Side-chain changes in an antibody Fv against a phospholipase D-like protein

The target was a phospholipase D-like domain-containing protein from Parachlamydia acanthamoebae, possibly a single domain of it.

Target sequence: MIELIDDAKSSIKVAMNVWSYKDISRALVRAKQRGVDVQIITIQSNKLQEAIAILTSGGIPIKWSESHYKWMLVDDYTFVNGSPN

Starting Fv, numbered sequentially along each chain: VH: DVQLQESGPSLVKPSQTLSLTCSVTGDSLSIYAVSWIRKFPGNRLEYMGYVAGKDRADYNPSLKSRISITRDTSKNQYYLDLNSVTTEDTATYYCANVGLEYWGQGTLVTVSA VL: DIVLTQSPATLSVTPGNSVSLSCRASQSLYLSLHWYQQKSHESPRLLIKAASFRDSGIPSRFSGSGSGTDFTLSINSVETEDFGMYFCQQVHEDLYTFGGGTKLEIK

In silico complex, binder last:
């Protein structure tokens, strides 16, 4: 997943409810700095506070969802899906 | 370890273009995207916009018609151009990384006839 | 547009006492609220990320709490170096905004 994020050229849209891994959040911040359009939808969970801190202090806004999504879309083409979505 | 520093004129006449430079030095491997923020008299902060890789820029909608933020990666410098200034653009101007974690010291720009 | 409303505008305190500063958002931010300190003649300094996560090197007397629309910055046992301006900040749908600030001054 990190390699796919680091290879992104124009956009990353992420809807995930499991953000416990700091390295994914840091990879998304690097993408933002490269000029990639990073959009994030996730659930409200205090287990995600560190990921939220990394993302938002890295300038990535977060949209909050009541539904549990698991997907990522890179450059409008590469789709990664987790079940159930 | 990372340092940002603003430079440019301290006095600009109304209707002219305000042009500032942000120079980035130090351990800045993760900093190639820079934001500009200004602080008005009376302590109001306003985010102006940023420029990132591939020269992608995004601007505060209130400024979009007269702002340009650009970069020169060979010099590790980032530029703010604000056109058609008025006395209401008098402020201290800061550059920062895109997440607003590291800030320059700021430069006061006065717009006066 | 998300509006951040800080109160009080000015807070006078004797060193050694504790204070709480309020930031209220016009829409829910969940935890995406940050706190900055700005002393006279200095640039802003990041204190608290994501409502309550202290930035590296920030003294433990600073703490943040809240979620949704109501956030608090607490300073336990204020020190003389703590006087200055405090701002909350958010980013939502690429719209970055700051609160109007609270001035913390010596009583």

All structures and binding outcomes described here were computed, not measured.

In round 1, the variant with glutamine in place of VL His92 was predicted to bind more strongly than the starting design. Histidine had only grazed target Pro61, whereas glutamine hydrogen-bonded to target Trp64 and the backbone of Ile62. Its flexible amide, both a donor and an acceptor, probably suited these polar groups. This design became the incumbent.

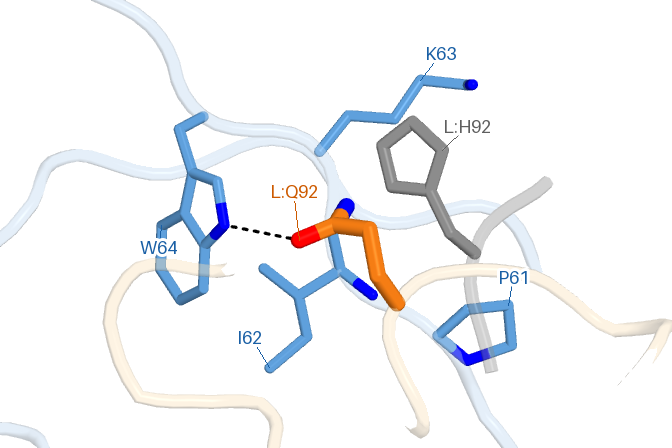
Glutamine (orange) in place of VL His92 (gray), with target residues Pro61 to Trp64 in blue. The close-ups each come from a single predicted structure, whose polar contacts are dashed; a bond that most other predictions lack is treated as absent in the text.

Round 2 put phenylalanine in place of VL Tyr30 and serine in place of VL Glu93, and predicted binding improved. Tyrosine had packed on target Gln44 and Trp64 and hydrogen-bonded to the backbone of Ser45 and Asn46. Phenylalanine gave up those bonds but added packing on Ser45 and Ile52, suggesting that the ring mattered more than the hydroxyl. Position 93 stayed at the fringe of target Pro61, and VL Asp94 lost a salt bridge to target Lys32. Both changes were kept, though neither could be credited alone.

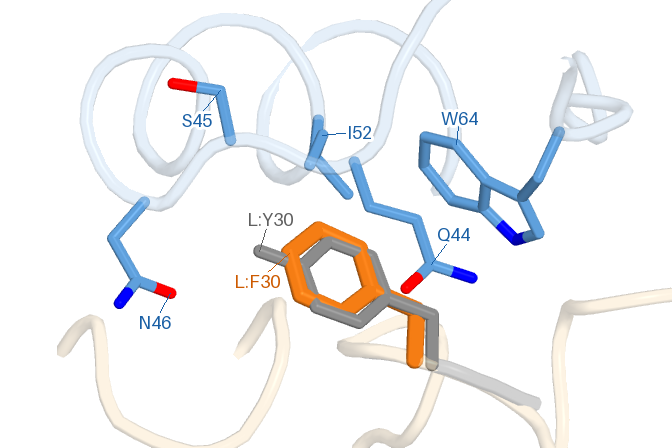
Phenylalanine in place of VL Tyr30, with target Gln44, Ser45, Asn46, Ile52 and Trp64.

In round 3, glutamine in place of VH Glu101 and threonine in place of VL Asp94 appeared to leave predicted binding unchanged. Glutamine lay against target Ser57 as glutamate had, and threonine turned a glancing contact with target Pro61 into packing. Neither acid had been in a salt bridge in the incumbent, which may explain why their charges seemed dispensable. The incumbent stood.

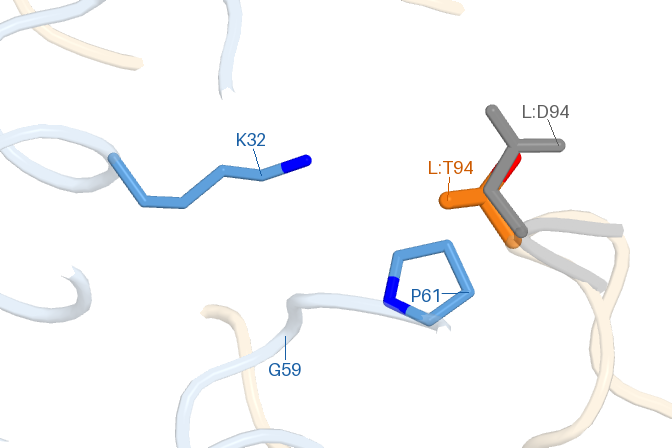
Threonine in place of VL Asp94, with target Lys32, Gly59 and Pro61.

Round 4, with glutamine in place of VH Ser30 and tryptophan in place of VL Lys49, was a large predicted setback. Serine had just brushed target Gln33, and the framework lysine had rested on target Ala53 and Ser57. A rigid indole may have been too bulky against that helix, but the variant could not be placed reliably on the target, so the cause remained uncertain. Both changes were dropped.

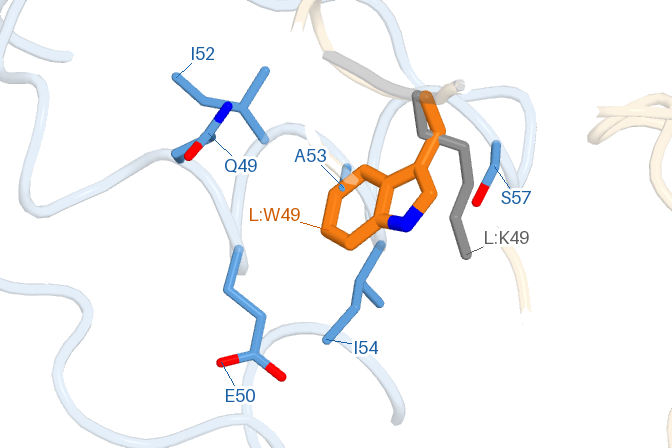
Tryptophan in place of VL Lys49, laid onto the earlier pose, with target Ala53, Ser57 and their neighbors.

In round 5, glutamine in place of VH Ala52 and aspartate in place of VL Phe30 amounted to a heavy loss of predicted binding. The Fv was modelled in a different pose. Position 52 left the edge of target Lys32, Gln33 and Gly35 to pack on Gln44, while aspartate formed a salt bridge with target Arg26. A small charged group was presumably a poor substitute for the ring against target Ile52 and Trp64, although the glutamine may also have contributed. The pair was discarded.

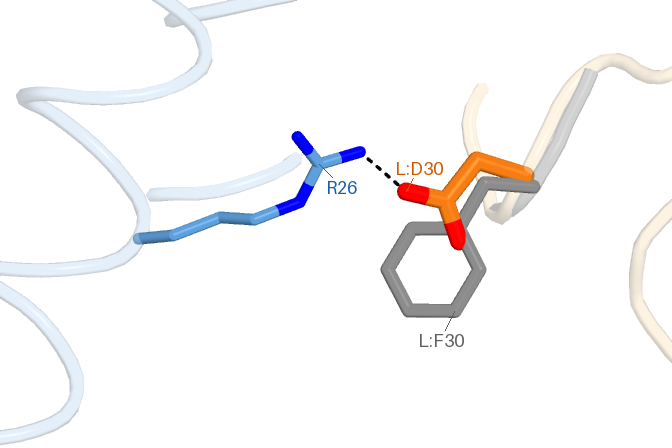
Aspartate in place of VL Phe30, with the old binder laid onto the new pose beside target Arg26.

With threonine in place of VH Ile31, histidine in place of VL Gln92 and glutamate in place of VL Ser93, predicted binding weakened in round 6. Position 31 had no steady contact either way, and position 93 remained marginal. Histidine kept a hydrogen bond to target Trp64 but lost the one to the Ile62 backbone, consistent with the advantage of glutamine in round 1. None of the changes was kept.

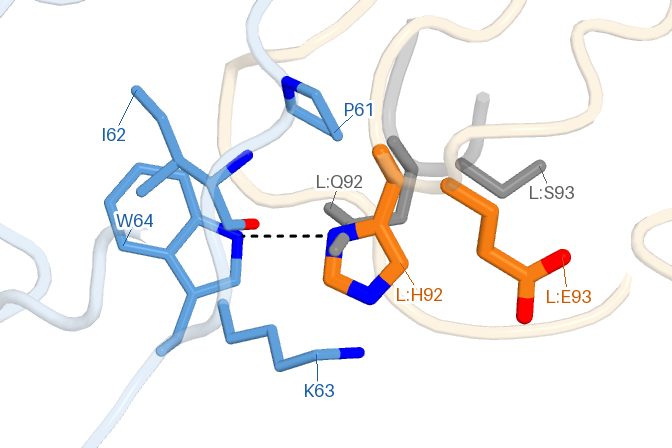
Histidine and glutamate in place of VL Gln92 and Ser93, with target Pro61 to Trp64.

The round 7 variant, with isoleucine in place of VL Val91, was predicted to bind about as well as the incumbent. Isoleucine retained valine's packing on target Thr56 and also reached Gly59, whose backbone gained a hydrogen bond from VL Tyr96. The added contacts brought no evident benefit, and valine stayed.

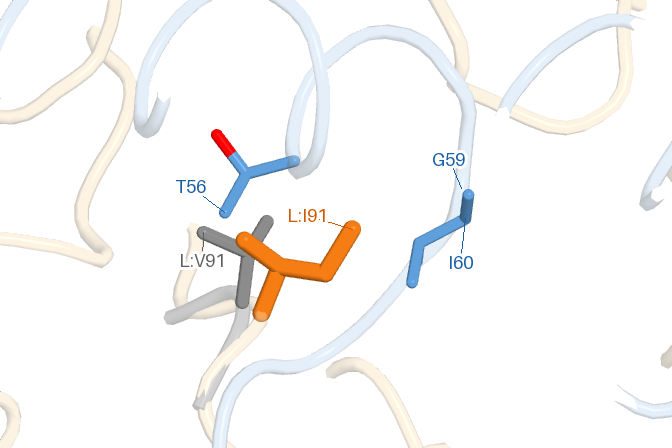
Isoleucine in place of VL Val91, with target Thr56, Gly59 and Ile60.

Round 8 put asparagine in place of VH Lys54, glutamate in place of VH Asp55 and leucine in place of VL Phe53, and the predicted result was an improvement. Lysine had reached out to the backbone of target Lys9. The shorter asparagine instead packed on target Arg34 and Gly35 and hydrogen-bonded to both backbones, where a helix ends in a loop and carbonyls tend to be available. Position 55 had no steady contact before or after. Leucine kept phenylalanine's contact with target Glu50 and exchanged Ala53 for Gln49. Asparagine offered the most plausible explanation, but it was not tested alone. All three changes entered the incumbent.

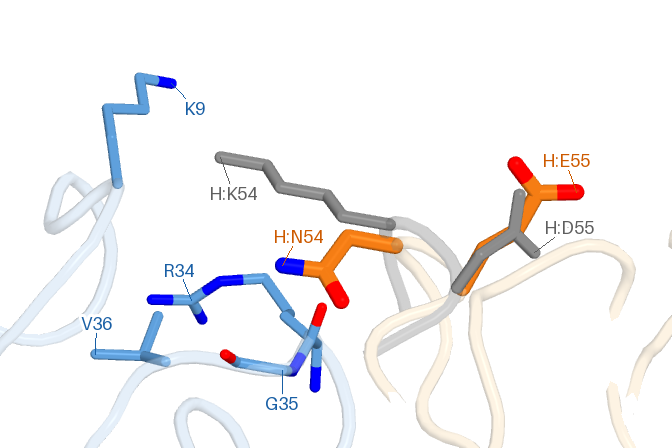
Asparagine and glutamate in place of VH Lys54 and Asp55, with target Lys9, Arg34, Gly35 and Val36.

In round 9, histidine in place of VH Gly99, glutamine in place of VH Glu101 and methionine in place of VL Ser93 appeared to impair predicted binding. Glycine had skirted target Thr56 to Gly59, whereas histidine packed on Val29, Ser57 and Gly58. Position 101 lost target Ser57, methionine remained peripheral, and VL Gln92 lost both hydrogen bonds. The added bulk at position 99 may have shifted the Fv. The incumbent was retained.

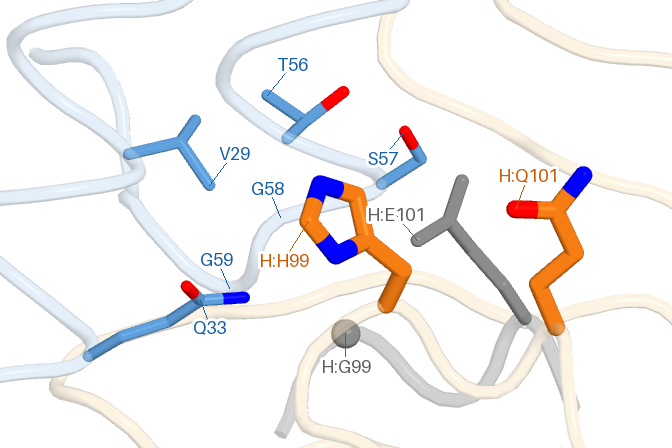
Histidine and glutamine in place of VH Gly99 and Glu101, with target Val29 and Thr56 to Gly59.

Round 10 combined valine in place of VL Phe30, isoleucine in place of VL Gln92 and valine in place of VL Ser93, for a severe predicted setback. Val30 still met target Gln44 and Trp64 but no longer packed on Ser45 or Ile52. Ile92 lay on Trp64 without glutamine's hydrogen bonds, and position 93 stayed marginal. Lost ring packing and lost polar bonds could both have contributed, and the changes were rejected.

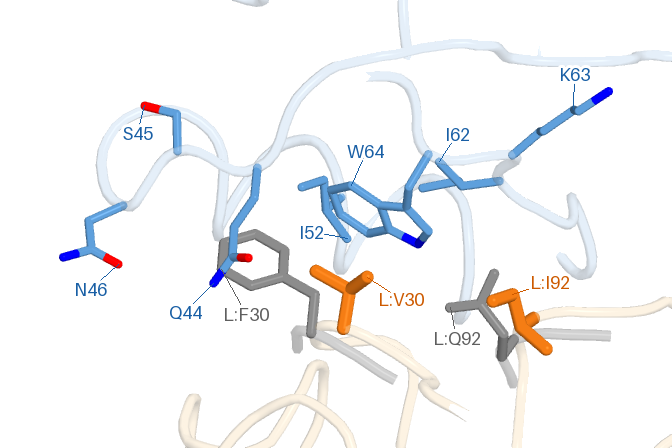
Valine and isoleucine in place of VL Phe30 and Gln92, with target Gln44 to Asn46, Ile52 and Ile62 to Trp64.

In round 11, valine in place of VH Ile31, serine in place of VH Gly99 and asparagine in place of VL Tyr96 came out as a predicted loss. Position 31 still only brushed target Gln33, serine only grazed Ser57 and Gly58, and asparagine lacked tyrosine's light contact with Gly59 and Ile60. Elsewhere, VH Val98, VH Glu101 and VL His34 lost packing on target Lys32, Ser57 and Thr56, respectively. The damage thus seemed indirect, and the incumbent stood.

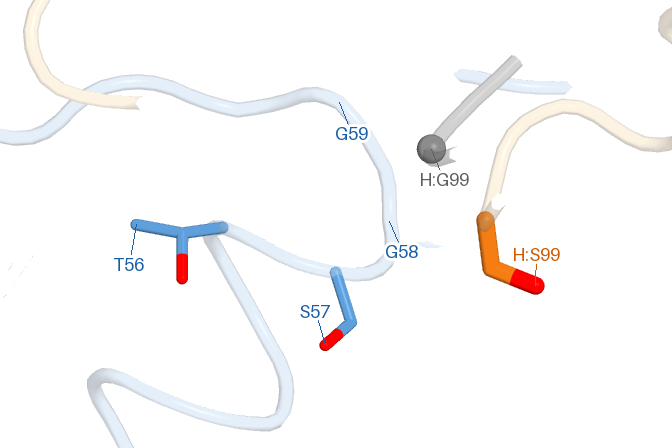
Serine in place of VH Gly99, with target Thr56 to Gly59.

With isoleucine in place of VL Leu31, predicted binding held steady in round 12. Both isomers packed on target Gln49 and Ile52, so this helical surface seemed to accept either branching pattern. Leucine was retained.

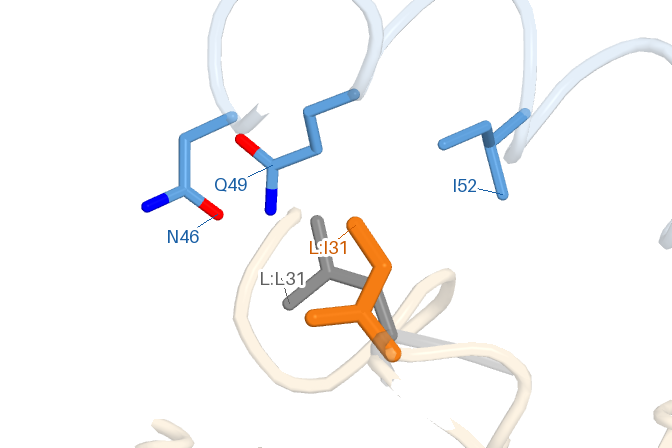
Isoleucine in place of VL Leu31, with target Asn46, Gln49 and Ile52.

The round 13 variant, with asparagine in place of VH Gly99, was predicted to be a weaker binder than the incumbent. Asparagine packed on target Ser57, but VH Glu101 lost that contact, VH Val98 moved from target Lys32 to Gln33, and VL His34 lost its hydrogen bond to target Thr56. Together with rounds 9 and 11, this isolated change suggested that the loop needed glycine's small size or backbone freedom. Glycine stayed.

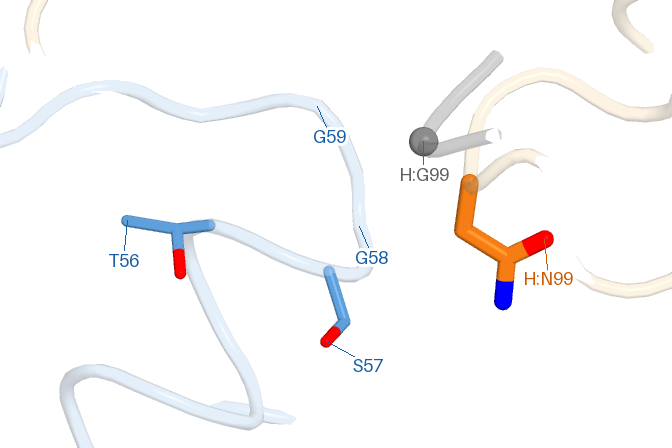
Asparagine in place of VH Gly99, with target Thr56 to Gly59.

Round 14 put arginine in place of VH Ile31 and leucine in place of VL Phe30, and predicted binding fell sharply. Arginine packed on target Arg34, bringing like charges together where isoleucine had merely brushed Gln33. Leucine, like valine before it, kept target Gln44 and Trp64 but missed Ser45 and Ile52, and VL Gln92 lost both hydrogen bonds. Either change could have been responsible, and neither was kept.

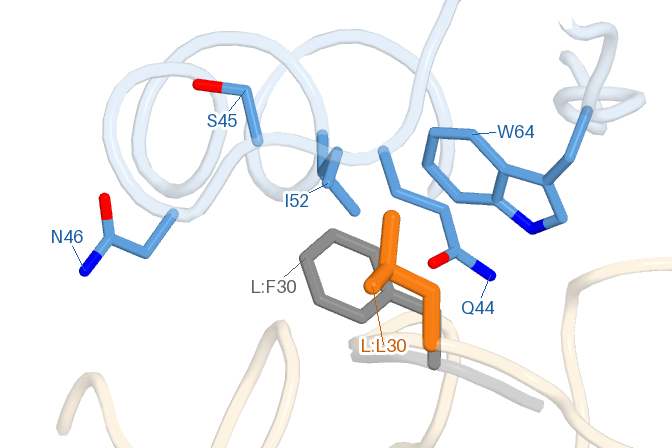
Leucine in place of VL Phe30, with target Gln44, Ser45, Asn46, Ile52 and Trp64.

In round 15, phenylalanine in place of VH Tyr32 appeared to have no effect on predicted binding. Tyrosine's packing on target Gln33 dwindled to a slight touch, suggesting that the hydroxyl contributed little. The incumbent kept tyrosine.

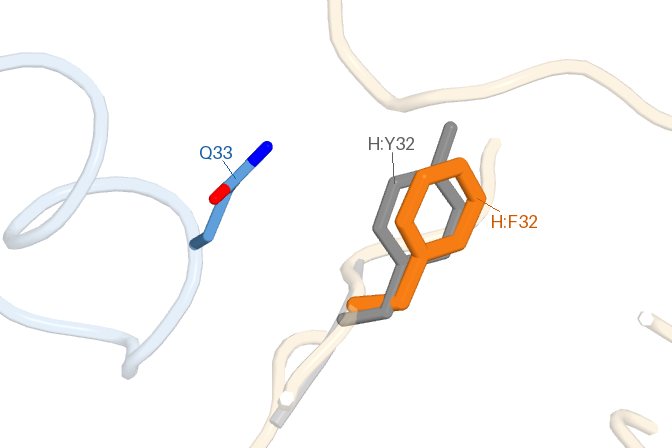
Phenylalanine in place of VH Tyr32, with target Gln33.

The best design overall was that of round 8, carrying VH Asn54 and Glu55 with VL Phe30, Leu53, Gln92 and Ser93. It was predicted to bind far better than the starting design, with a confidently modelled interface.

Final sequence: VH: DVQLQESGPSLVKPSQTLSLTCSVTGDSLSIYAVSWIRKFPGNRLEYMGYVAGNERADYNPSLKSRISITRDTSKNQYYLDLNSVTTEDTATYYCANVGLEYWGQGTLVTVSA VL: DIVLTQSPATLSVTPGNSVSLSCRASQSLFLSLHWYQQKSHESPRLLIKAASLRDSGIPSRFSGSGSGTDFTLSINSVETEDFGMYFCQQVQSDLYTFGGGTKLEIK

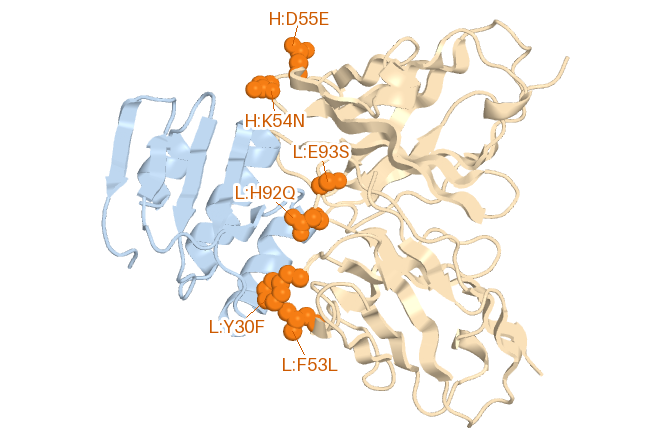
The final complex, with the target in pale blue, the binder in pale orange and side chains that differ from the start as orange spheres.

The predictions favored an aromatic ring at VL 30, spanning target Gln44, Ser45, Ile52 and Trp64, and glutamine at VL 92 to bond with Trp64 and the Ile62 backbone. The best design also set a short amide at VH 54 against the backbone of target Arg34 and Gly35, and retained the salt bridge from VH Arg56 to target Asp37 and the hydrogen bond from VL His34 to target Thr56. Either branched side chain tried served at VL 31 and VL 91, and either ring at VH 32.

The predictions disfavored replacing VH Gly99, beside target Thr56 to Gly59, even where the new side chain added packing. Nonaromatic residues at VL 30, tryptophan at VL 49 and arginine at VH 31 also looked best avoided, although each was tried only alongside other changes.